Designing an antibody Fv against cystatin B

The binder covers the N-terminal stretch of cystatin B from Archelosauria, together with a nearby strand and loop and a tyrosine close to the C-terminus. All structures here are computed, and every effect on binding is judged from those models rather than measured.

Target: MLCGGASAARPATEETQRIAEQVKAQLEEKEGKTFDVFTAVEFKTQVVAGTNYFIKVHVGNEEFLHLRVFKSLPHENEQLSLHSYQGSKTKHDELAYF

Starting design: VH: QVQLQQSGPDVVRPGVSVKISCKGSGYTSNDYVIHWVKQSHAKSLEWIGVIIVNNGATKYNQKFKGKAAITVDKSSSTAYLELARLTSEDSAIYYCASVDMVANEEYWGQGTSVTVSS VL: DIVLTQSPATLSVTPGDSVSLSCRASQTVDDELHWYQQKSHESPRLLIKYASELDSGIPSRFSGSGSGTDFTLSINSVETEDFGMYFCQQSYSLPVTFGAGTKLELK

Co-folded model of the target and the binder:
């Protein structure tokens, strides 16, 4: 399958957690609060002139967020940026393109 | 159902440029990408690049930078591949393929033959 | 660039045989390895995506397995319409790359 489609959801890896942590400060600024629990639980990838990561993150109290993180190409130093996010998710809400 | 129709075969002299079209039908939104793939006589497939239709962003295989230019006309749902300063090494079948970014569906055009004849 | 090496180059079989086609990546591609069929004078047809997921409308005699660097396409009981070329392709990193193909032909 050529790039541009979103992968199946996969269990988060150590790299998934690292990606989430790299954009955590950006999210906290936008939310106006800090997250003591910030555990990536699953993710999808979408390769498009860089890679979009759709990450389900557990933030405690059975609350989840869906993040969309853009990772630029290697020659652009693989910069990570928080593109957008969705709040008030449950563990049963499926990751989808947003 | 998405269908991709490519322009007809081209027979050209070395040094000229050609522009191949890829007209899509059945798209429900601009949330798709168009890839271009070259297939030479040895059956090898080479990825040329991709365009993200909704914002026009492109990425090229480094091998084709300076050779290929990918564009899209959203109003006609038509993508284009322009090949510059053709040589005999550019003789191949060129395919377009769409990928729906939401539905994860992939569709291929029928291919366009380019023959560079001296 | 990630190099995909397919083996064998050619498989000669009789309808009803079961076969396996190999694809080996020069570095990990996780599960982002896909399989295409191409018949003479046709465009490539996606068979298997993400190592093991059948594309819509693909017969269940096709299956895929593997992860990381070693991948297999299996055809259980080859039918006459299955003859043609088979390519693996990775989407793990740009540029997208293809293997050189395996030809499946009538013995």
């Amino acid at each position: 399958m050529l790039c541009g489609g979103a992968s199946a959801a996969r269990p988060a890896t150590e790299e998934t957690q690292r990606i989430a942590e790299q954009v955590k400060a950006q999210l906290e600024e936008k939310e106006g609060k800090t997250f003591d629990v910030f555990t990536a639980v699953e993710f999808k990838t979408q390769v498009v002139a860089g890679t979009n990561y759709f990450i389900k993150v557990h933030v405690g109290n059975e609350e989840f967020l869906h993040l969309r993180v853009f990772k630029s190409l290697p020659h652009e130093n693989e910069q990570l940026s928080l593109h957008s996010y969705q709040g008030s998710k449950t563990k049963h809400d499926e990751l989808a393109y947003f | 159902q998405v269908q991709l129709q490519q322009s007809g075969p081209d027979v050209v002299r070395p040094g000229v440029s050609v522009k191949i079209s890829c007209k899509g039908s059945g798209y429900t939104s601009n949330d798709y990408v168009i890839h271009w793939v070259k297939q030479s006589h040895a059956k090898s497939l080479e990825w040329i690049g991709v365009i993200i239709v909704n914002n026009g962003a492109t990425k090229y295989n480094q091998k084709f930078k300076g050779k290929a230019a990918i564009t899209v006309d959203k109003s006609s749902s038509t993508a284009y591949l322009e090949l510059a300063r053709l040589t005999s090494e550019d003789s191949a079948i060129y395919y377009c393929a769409s990928v729906d970014m939401v539905a994860n569906e992939e569709y291929w055009g029928q291919g366009t033959s380019v023959t560079v004849s001296s | 660039d990630i190099v995909l090496t397919q083996s064998p180059a050619t498989l000669s079989v009789t309808p009803g045989d079961s076969v396996s086609l190999s694809c080996r990546a020069s570095q990990t591609v996780d599960d982002e390895l896909h399989w295409y069929q191409q018949k003479s004078h046709e465009s490539p047809r996606l068979l298997i995506k993400y190592a093991s997921e059948l594309d819509s409308g693909i017969p269940s005699r096709f299956s895929g397995s593997g992860s990381g660097t070693d991948f297999t396409l299996s055809i259980n009981s080859v039918e006459t319409e299955d003859f043609g070329m088979y390519f693996c392709q990775q989407s793990y990193s740009l540029p997208v790359t293809f293997g050189a193909g395996t030809k499946l032909e009538l013995k």

Binder residues are marked HC for the heavy chain or LC for the light chain, and unmarked residues belong to the target. Numbering runs sequentially along each chain rather than following an antibody scheme. Each trial modifies the best design so far and is compared with it.

Q: Are LC Tyr50→Asn and LC Ser91→Arg worth making?

A: Probably not; binding is predicted to fall. In the starting design, LC Tyr50 in CDR-L2 rests against Met1 and Ser7, while LC Ser91 in CDR-L3 grazes Met1, Cys3 and Val47. The variant cannot be placed reliably on the target, so its contacts offer no explanation. The starting design stays.

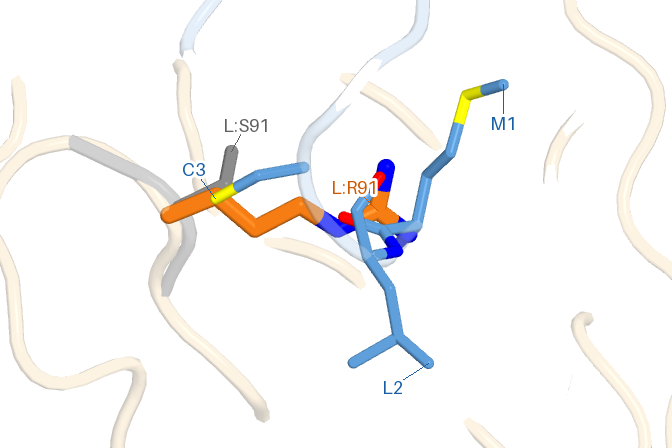
LC Ser91→Arg near Met1, Leu2 and Cys3, with the variant laid onto the earlier pose, the old side chain gray, the new one orange and target residues blue. Each close-up shows one of several predicted models, with close polar atoms joined by dashes; the text follows the consensus of the predictions, so the two can differ.

Q: Do HC His35→Gln and LC Glu32→Asp favour or disfavour binding?

A: They strongly favour it, by prediction. In CDR-H1, HC Gln35 keeps histidine's contacts with Leu2 and Cys3, including a hydrogen bond to the Cys3 backbone. In CDR-L1, the shorter LC Asp32 trades a hydrogen bond to Thr45 for a salt bridge with Arg10. That charge pairing may help, though neither substitution is tested alone. Both are carried forward.

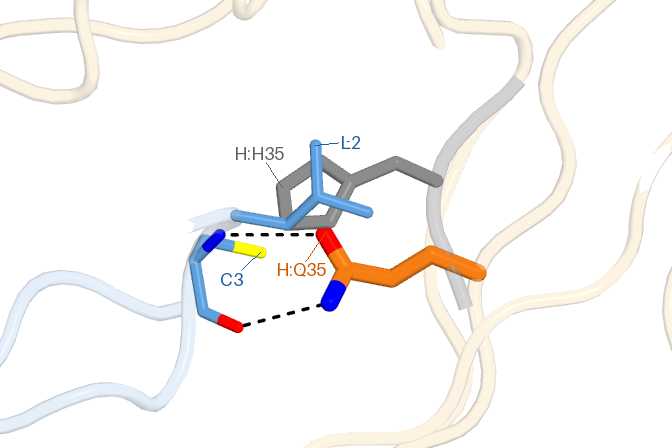
HC His35→Gln beside Leu2 and Cys3.

Q: Is the variant with HC Val102→Leu and LC Ser91→Arg a weaker or stronger partner?

A: Weaker, the models suggest. HC Leu102 in CDR-H3 meets Tyr97 just as valine does. LC Arg91 reaches much further than serine, touching Leu2, Cys3 and Val47 and hydrogen-bonding to the backbone of Leu2 and Gly5. However, LC Asp32 loses its salt bridge to Arg10, perhaps because the bulky cation disturbs its surroundings. Neither substitution is kept.

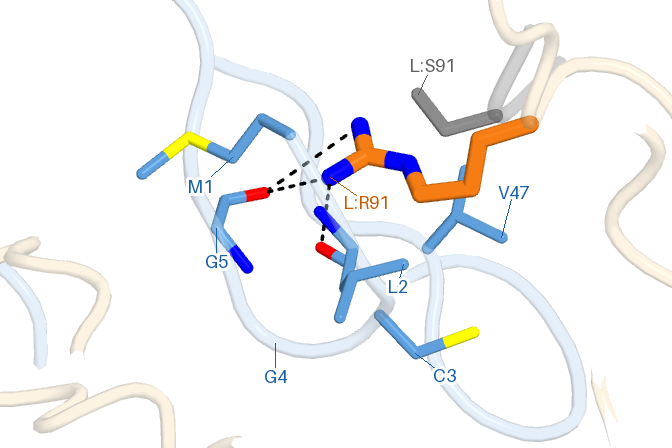
LC Ser91→Arg with Met1 through Gly5 and Val47.

Q: Is the effect of HC Lys59→Asp and LC Tyr50→Asn on affinity positive, negative or null?

A: Positive, as computed. HC position 59, in CDR-H2, switches its contact from Leu73 to Ala49. LC Asn50 retains tyrosine's Ser7 contact and its hydrogen bond to the Ala6 backbone, but gives up Met1 and Gly5. These contacts do not readily explain the gain, although they suggest that a small amide can replace the ring. Both substitutions join the best design so far.

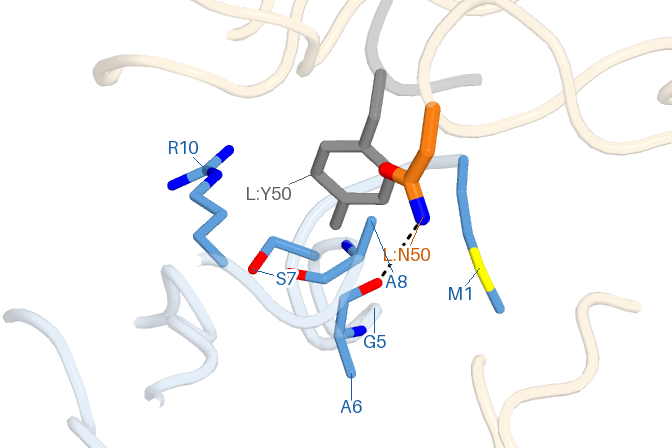
LC Tyr50→Asn with Met1, Gly5 through Ala8, and Arg10.

Q: How would you describe the impact of HC Val50→Ser and HC Ala57→Val?

A: Most likely positive, according to the models. Both lie in CDR-H2. HC Ser50 loses valine's faint contact with Cys3, while HC Val57 just reaches Ala49, which alanine does not. Elsewhere, HC Val33 now meets Val48 and LC Phe98 meets Leu2, so the benefit may come indirectly from better hydrophobic seating. Both substitutions are retained.

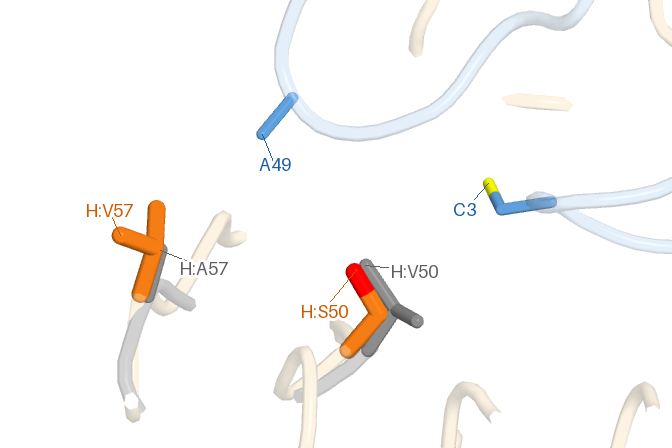
HC Val50→Ser and HC Ala57→Val with Cys3 and Ala49.

Q: What happens to binding with LC His34→Met and LC Leu94→Ser?

A: Predicted binding decreases. In CDR-L1, LC Met34 still touches Met1 but cannot reproduce histidine's hydrogen bond to its backbone. In CDR-L3, LC Ser94 seems too short to cover Val47 and Ala49 as leucine does. Either loss could matter, and the pair is dropped.

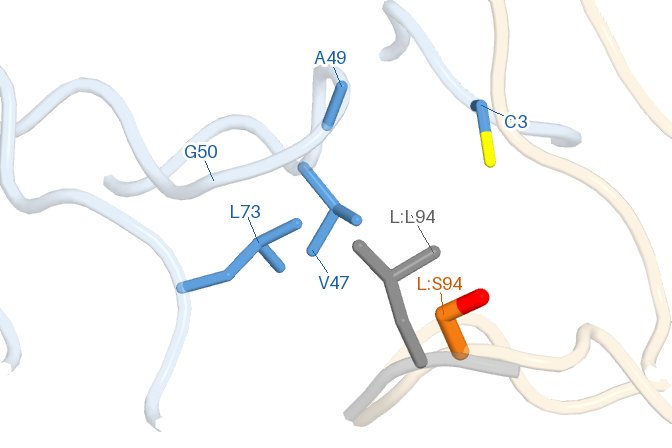
LC Leu94→Ser with Cys3, Val47, Ala49, Gly50 and Leu73.

Q: Is it worth introducing HC Val99→Trp and HC Met101→Ser?

A: Probably not; a large fall in binding is predicted. In CDR-H3, HC Val99 fits against Leu2 and Gly4, and HC Met101 spans Gly4, Gln46 and Tyr97. The variant has no dependable pose. Tryptophan may crowd the N-terminal stretch and serine may leave a gap, but this is conjecture. Both are discarded.

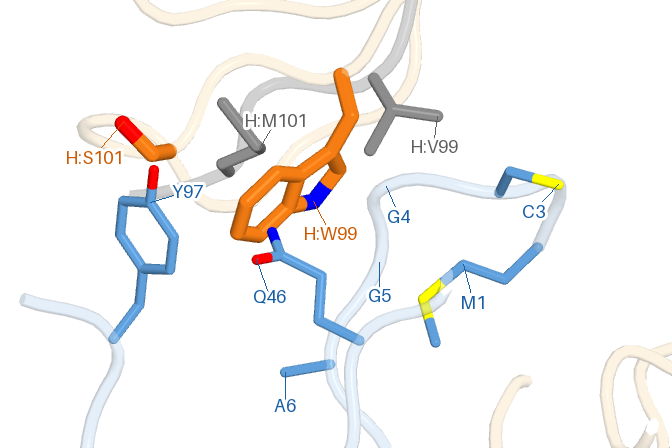
HC Val99→Trp and HC Met101→Ser with Met1, Cys3 through Ala6, Gln46 and Tyr97.

Q: Do LC Tyr92→Val and LC Leu94→Glu favour or disfavour binding?

A: They are predicted to do neither. LC position 92, in CDR-L3, only brushes Val47 with either side chain. LC Glu94 lies against Cys3 and Val47 and hydrogen-bonds to the backbone of Ala49 and Gly50. Unlike serine, it appears long enough to stand in for leucine. The best design so far is unchanged.

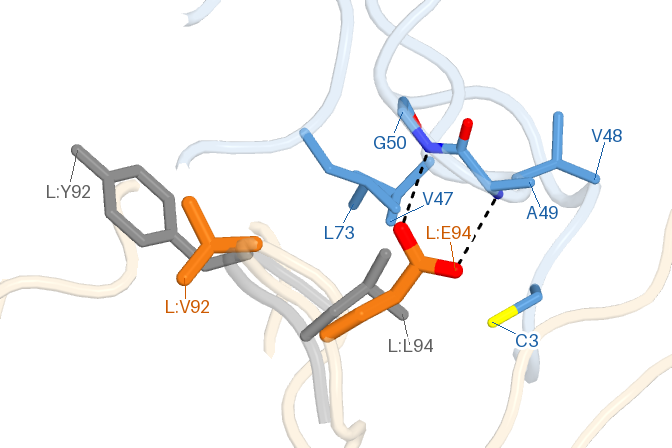
LC Tyr92→Val and LC Leu94→Glu with Cys3, Val47 through Gly50, and Leu73.

Q: Do HC Met101→Trp and HC Glu106→Phe make a weaker or stronger partner?

A: Much weaker, it appears from the models. HC Trp101 keeps Gln46 and Tyr97, adds Val48 and hydrogen-bonds to the Gly4 backbone. HC Phe106, also in CDR-H3, still touches Met1 and Leu2 but lacks glutamate's hydrogen bond to the Leu2 backbone. HC Val99, HC Val102 and HC Asn104 all lose contacts, suggesting that the rings unsettle the loop. Neither is kept.

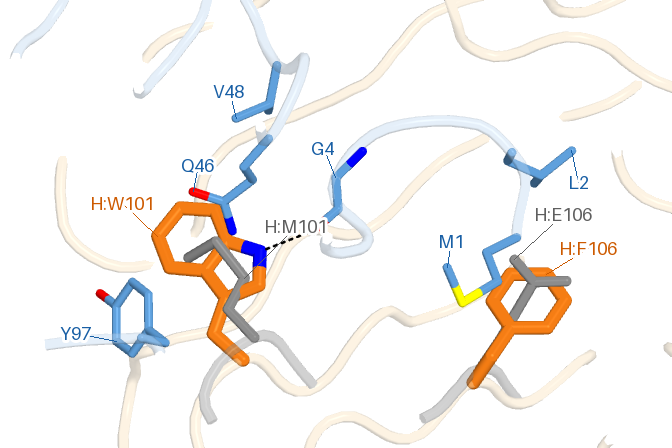
HC Met101→Trp and HC Glu106→Phe with Met1, Leu2, Gly4, Gln46, Val48 and Tyr97.

Q: Do HC Val57→Phe and LC Asn50→Asp have a positive, negative or null effect on affinity?

A: Negative, by prediction. HC Phe57 makes no stable target contact, and HC Val33 loses Val48. LC Asp50 gains a salt bridge with Arg10 and bonds to the backbone of Ala8 instead of Ala6. The extra charge pair apparently fails to offset the losses, so the pair is set aside.

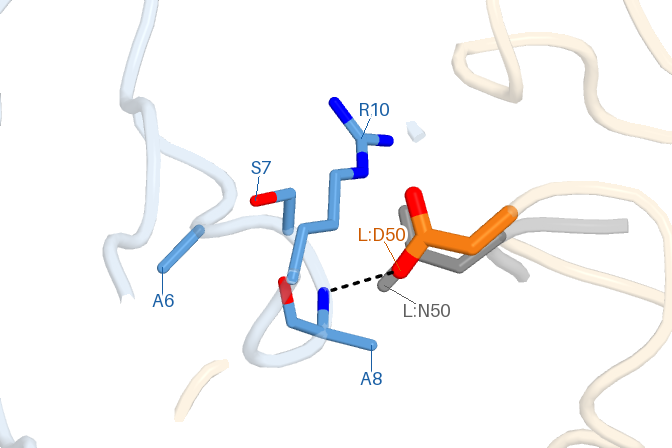
LC Asn50→Asp with Ala6, Ser7, Ala8 and Arg10.

Q: What is the impact of HC Ile52→Tyr and LC Asn50→Thr?

A: Most likely negative, in the models. In CDR-H2, HC Tyr52 keeps isoleucine's contact with Val48 and adds a hydrogen bond to its backbone. LC Thr50 keeps Ser7 but loses the Ala6 hydrogen bond, as aspartate does. That shared loss is a plausible cause, though never isolated. Neither substitution goes forward.

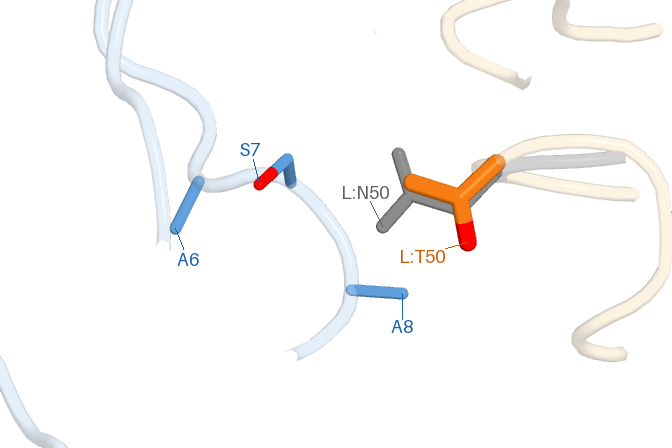
LC Asn50→Thr beside Ala6, Ser7 and Ala8.

Q: If LC Asp31→Pro and LC Ser91→Trp are introduced, what happens to binding?

A: It is predicted to decrease sharply. In CDR-L1, LC Pro31 touches Arg10 but has no charge to preserve the salt bridge. LC Trp91 lies against Gly5, Ala6 and Val47, while hydrogen bonds from LC His34 to Met1 and LC Asn50 to Ala6 disappear. As with arginine, bulk here may disrupt neighbouring contacts. Both are rejected.

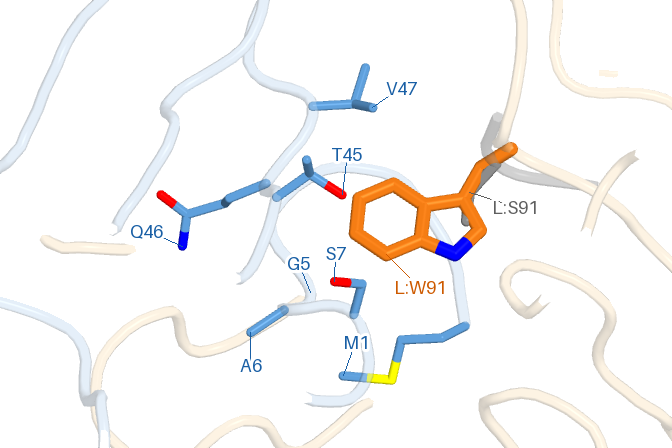
LC Ser91→Trp with Met1, Gly5 through Ser7, and Thr45 through Val47.

Q: Would HC Asp31→Leu and HC Asn104→Arg be worthwhile?

A: Probably not; predicted binding drops steeply. In CDR-H1, HC Leu31 only skims Tyr97, against which aspartate rests. In CDR-H3, HC Arg104 preserves asparagine's Met1 contact and Ala6 backbone bond, but LC Asn50 loses its own bond to Ala6. Crowding is possible, though the contacts hardly explain so large a fall. Neither is adopted.

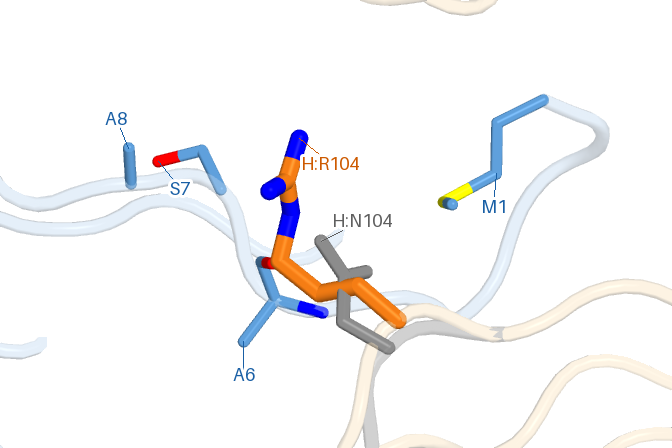
HC Asn104→Arg with Met1, Ala6, Ser7 and Ala8, the old binder laid onto the new pose.

Q: Is binding favoured or disfavoured by HC Val57→Arg and LC Asp31→Thr?

A: Neither, as modelled. HC Arg57 reaches well beyond valine, bonding to the Ala49 backbone, touching Phe70 and forming a salt bridge with Glu76. LC Thr31 gives up the Arg10 salt bridge. Gain and loss may cancel, or both may matter little. The best design so far stands.

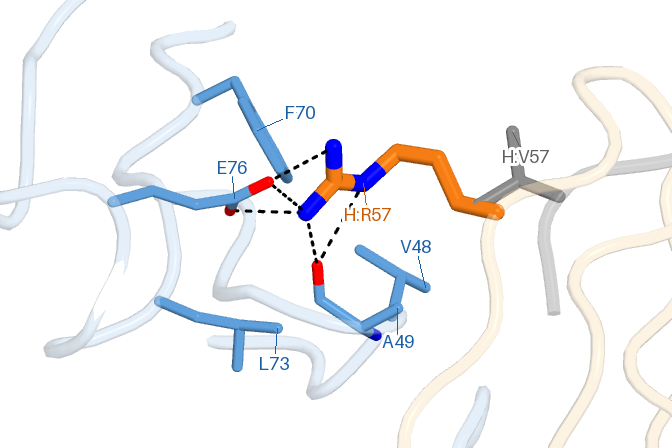
HC Val57→Arg with Val48, Ala49, Phe70, Leu73 and Glu76.

Q: Is the variant with HC Asp59→Val and LC Gln89→Val a weaker or stronger partner?

A: Apparently neither, by prediction. HC Val59 touches Ala49 as aspartate does, suggesting that the charge is dispensable. In CDR-L3, LC Val89 loses glutamine's hydrogen bond to the Met1 backbone, and LC Tyr36 loses its own. New nonpolar contacts with Met1, Cys3 and Ala49 may compensate. The substitutions are not kept.

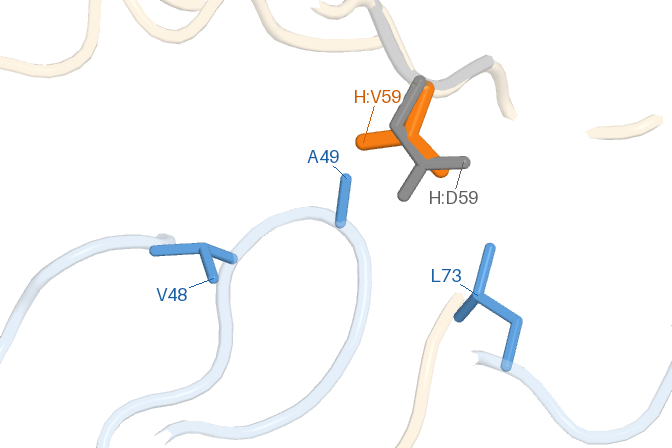
HC Asp59→Val with Val48, Ala49 and Leu73.

The overall best design carries HC His35→Gln, HC Val50→Ser, HC Ala57→Val, HC Lys59→Asp, LC Glu32→Asp and LC Tyr50→Asn. It has a confidently modelled interface and is predicted to bind far better than the starting design.

Final design: VH: QVQLQQSGPDVVRPGVSVKISCKGSGYTSNDYVIQWVKQSHAKSLEWIGSIIVNNGVTDYNQKFKGKAAITVDKSSSTAYLELARLTSEDSAIYYCASVDMVANEEYWGQGTSVTVSS VL: DIVLTQSPATLSVTPGDSVSLSCRASQTVDDDLHWYQQKSHESPRLLIKNASELDSGIPSRFSGSGSGTDFTLSINSVETEDFGMYFCQQSYSLPVTFGAGTKLELK

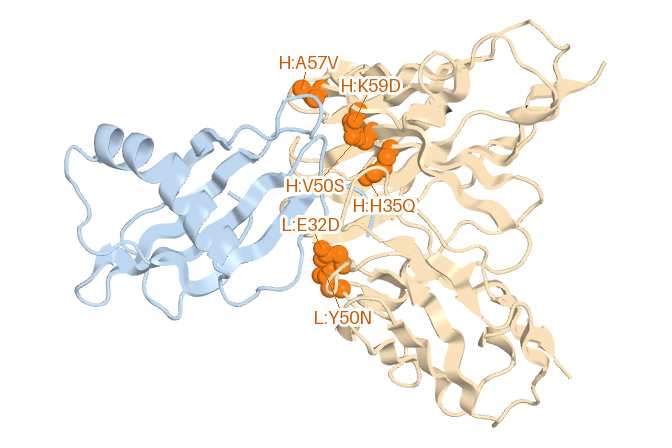
The final complex, with the target pale blue, the binder pale orange and side chains that differ from the start as orange spheres.

What does this target want from a binder? Because substitutions come in pairs, each preference is an inference. The predictions favour gripping the N-terminal stretch through its backbone with polar side chains: LC His34 at Met1, HC Glu106 at Leu2, HC Gln35 at Cys3, and LC Asn50 and HC Asn104 at Ala6. They favour nonpolar cover for Leu2 from HC Val99, HC Trp108 and LC Phe98, and acidic partners for Arg10 at LC positions 31 and 32.

Further out, the models favour HC Met101 and HC Val102 against Tyr97, HC Val33 and HC Ile52 against Val48, and a side chain at LC position 94 long enough to reach Val47. HC position 59 and LC positions 89 and 92 appear more tolerant. The predictions argue against bulky residues at LC position 91, aromatic rings or arginine at the tested CDR-H3 positions, and extra contacts that come at the expense of the Ala6 hydrogen bond from LC Asn50.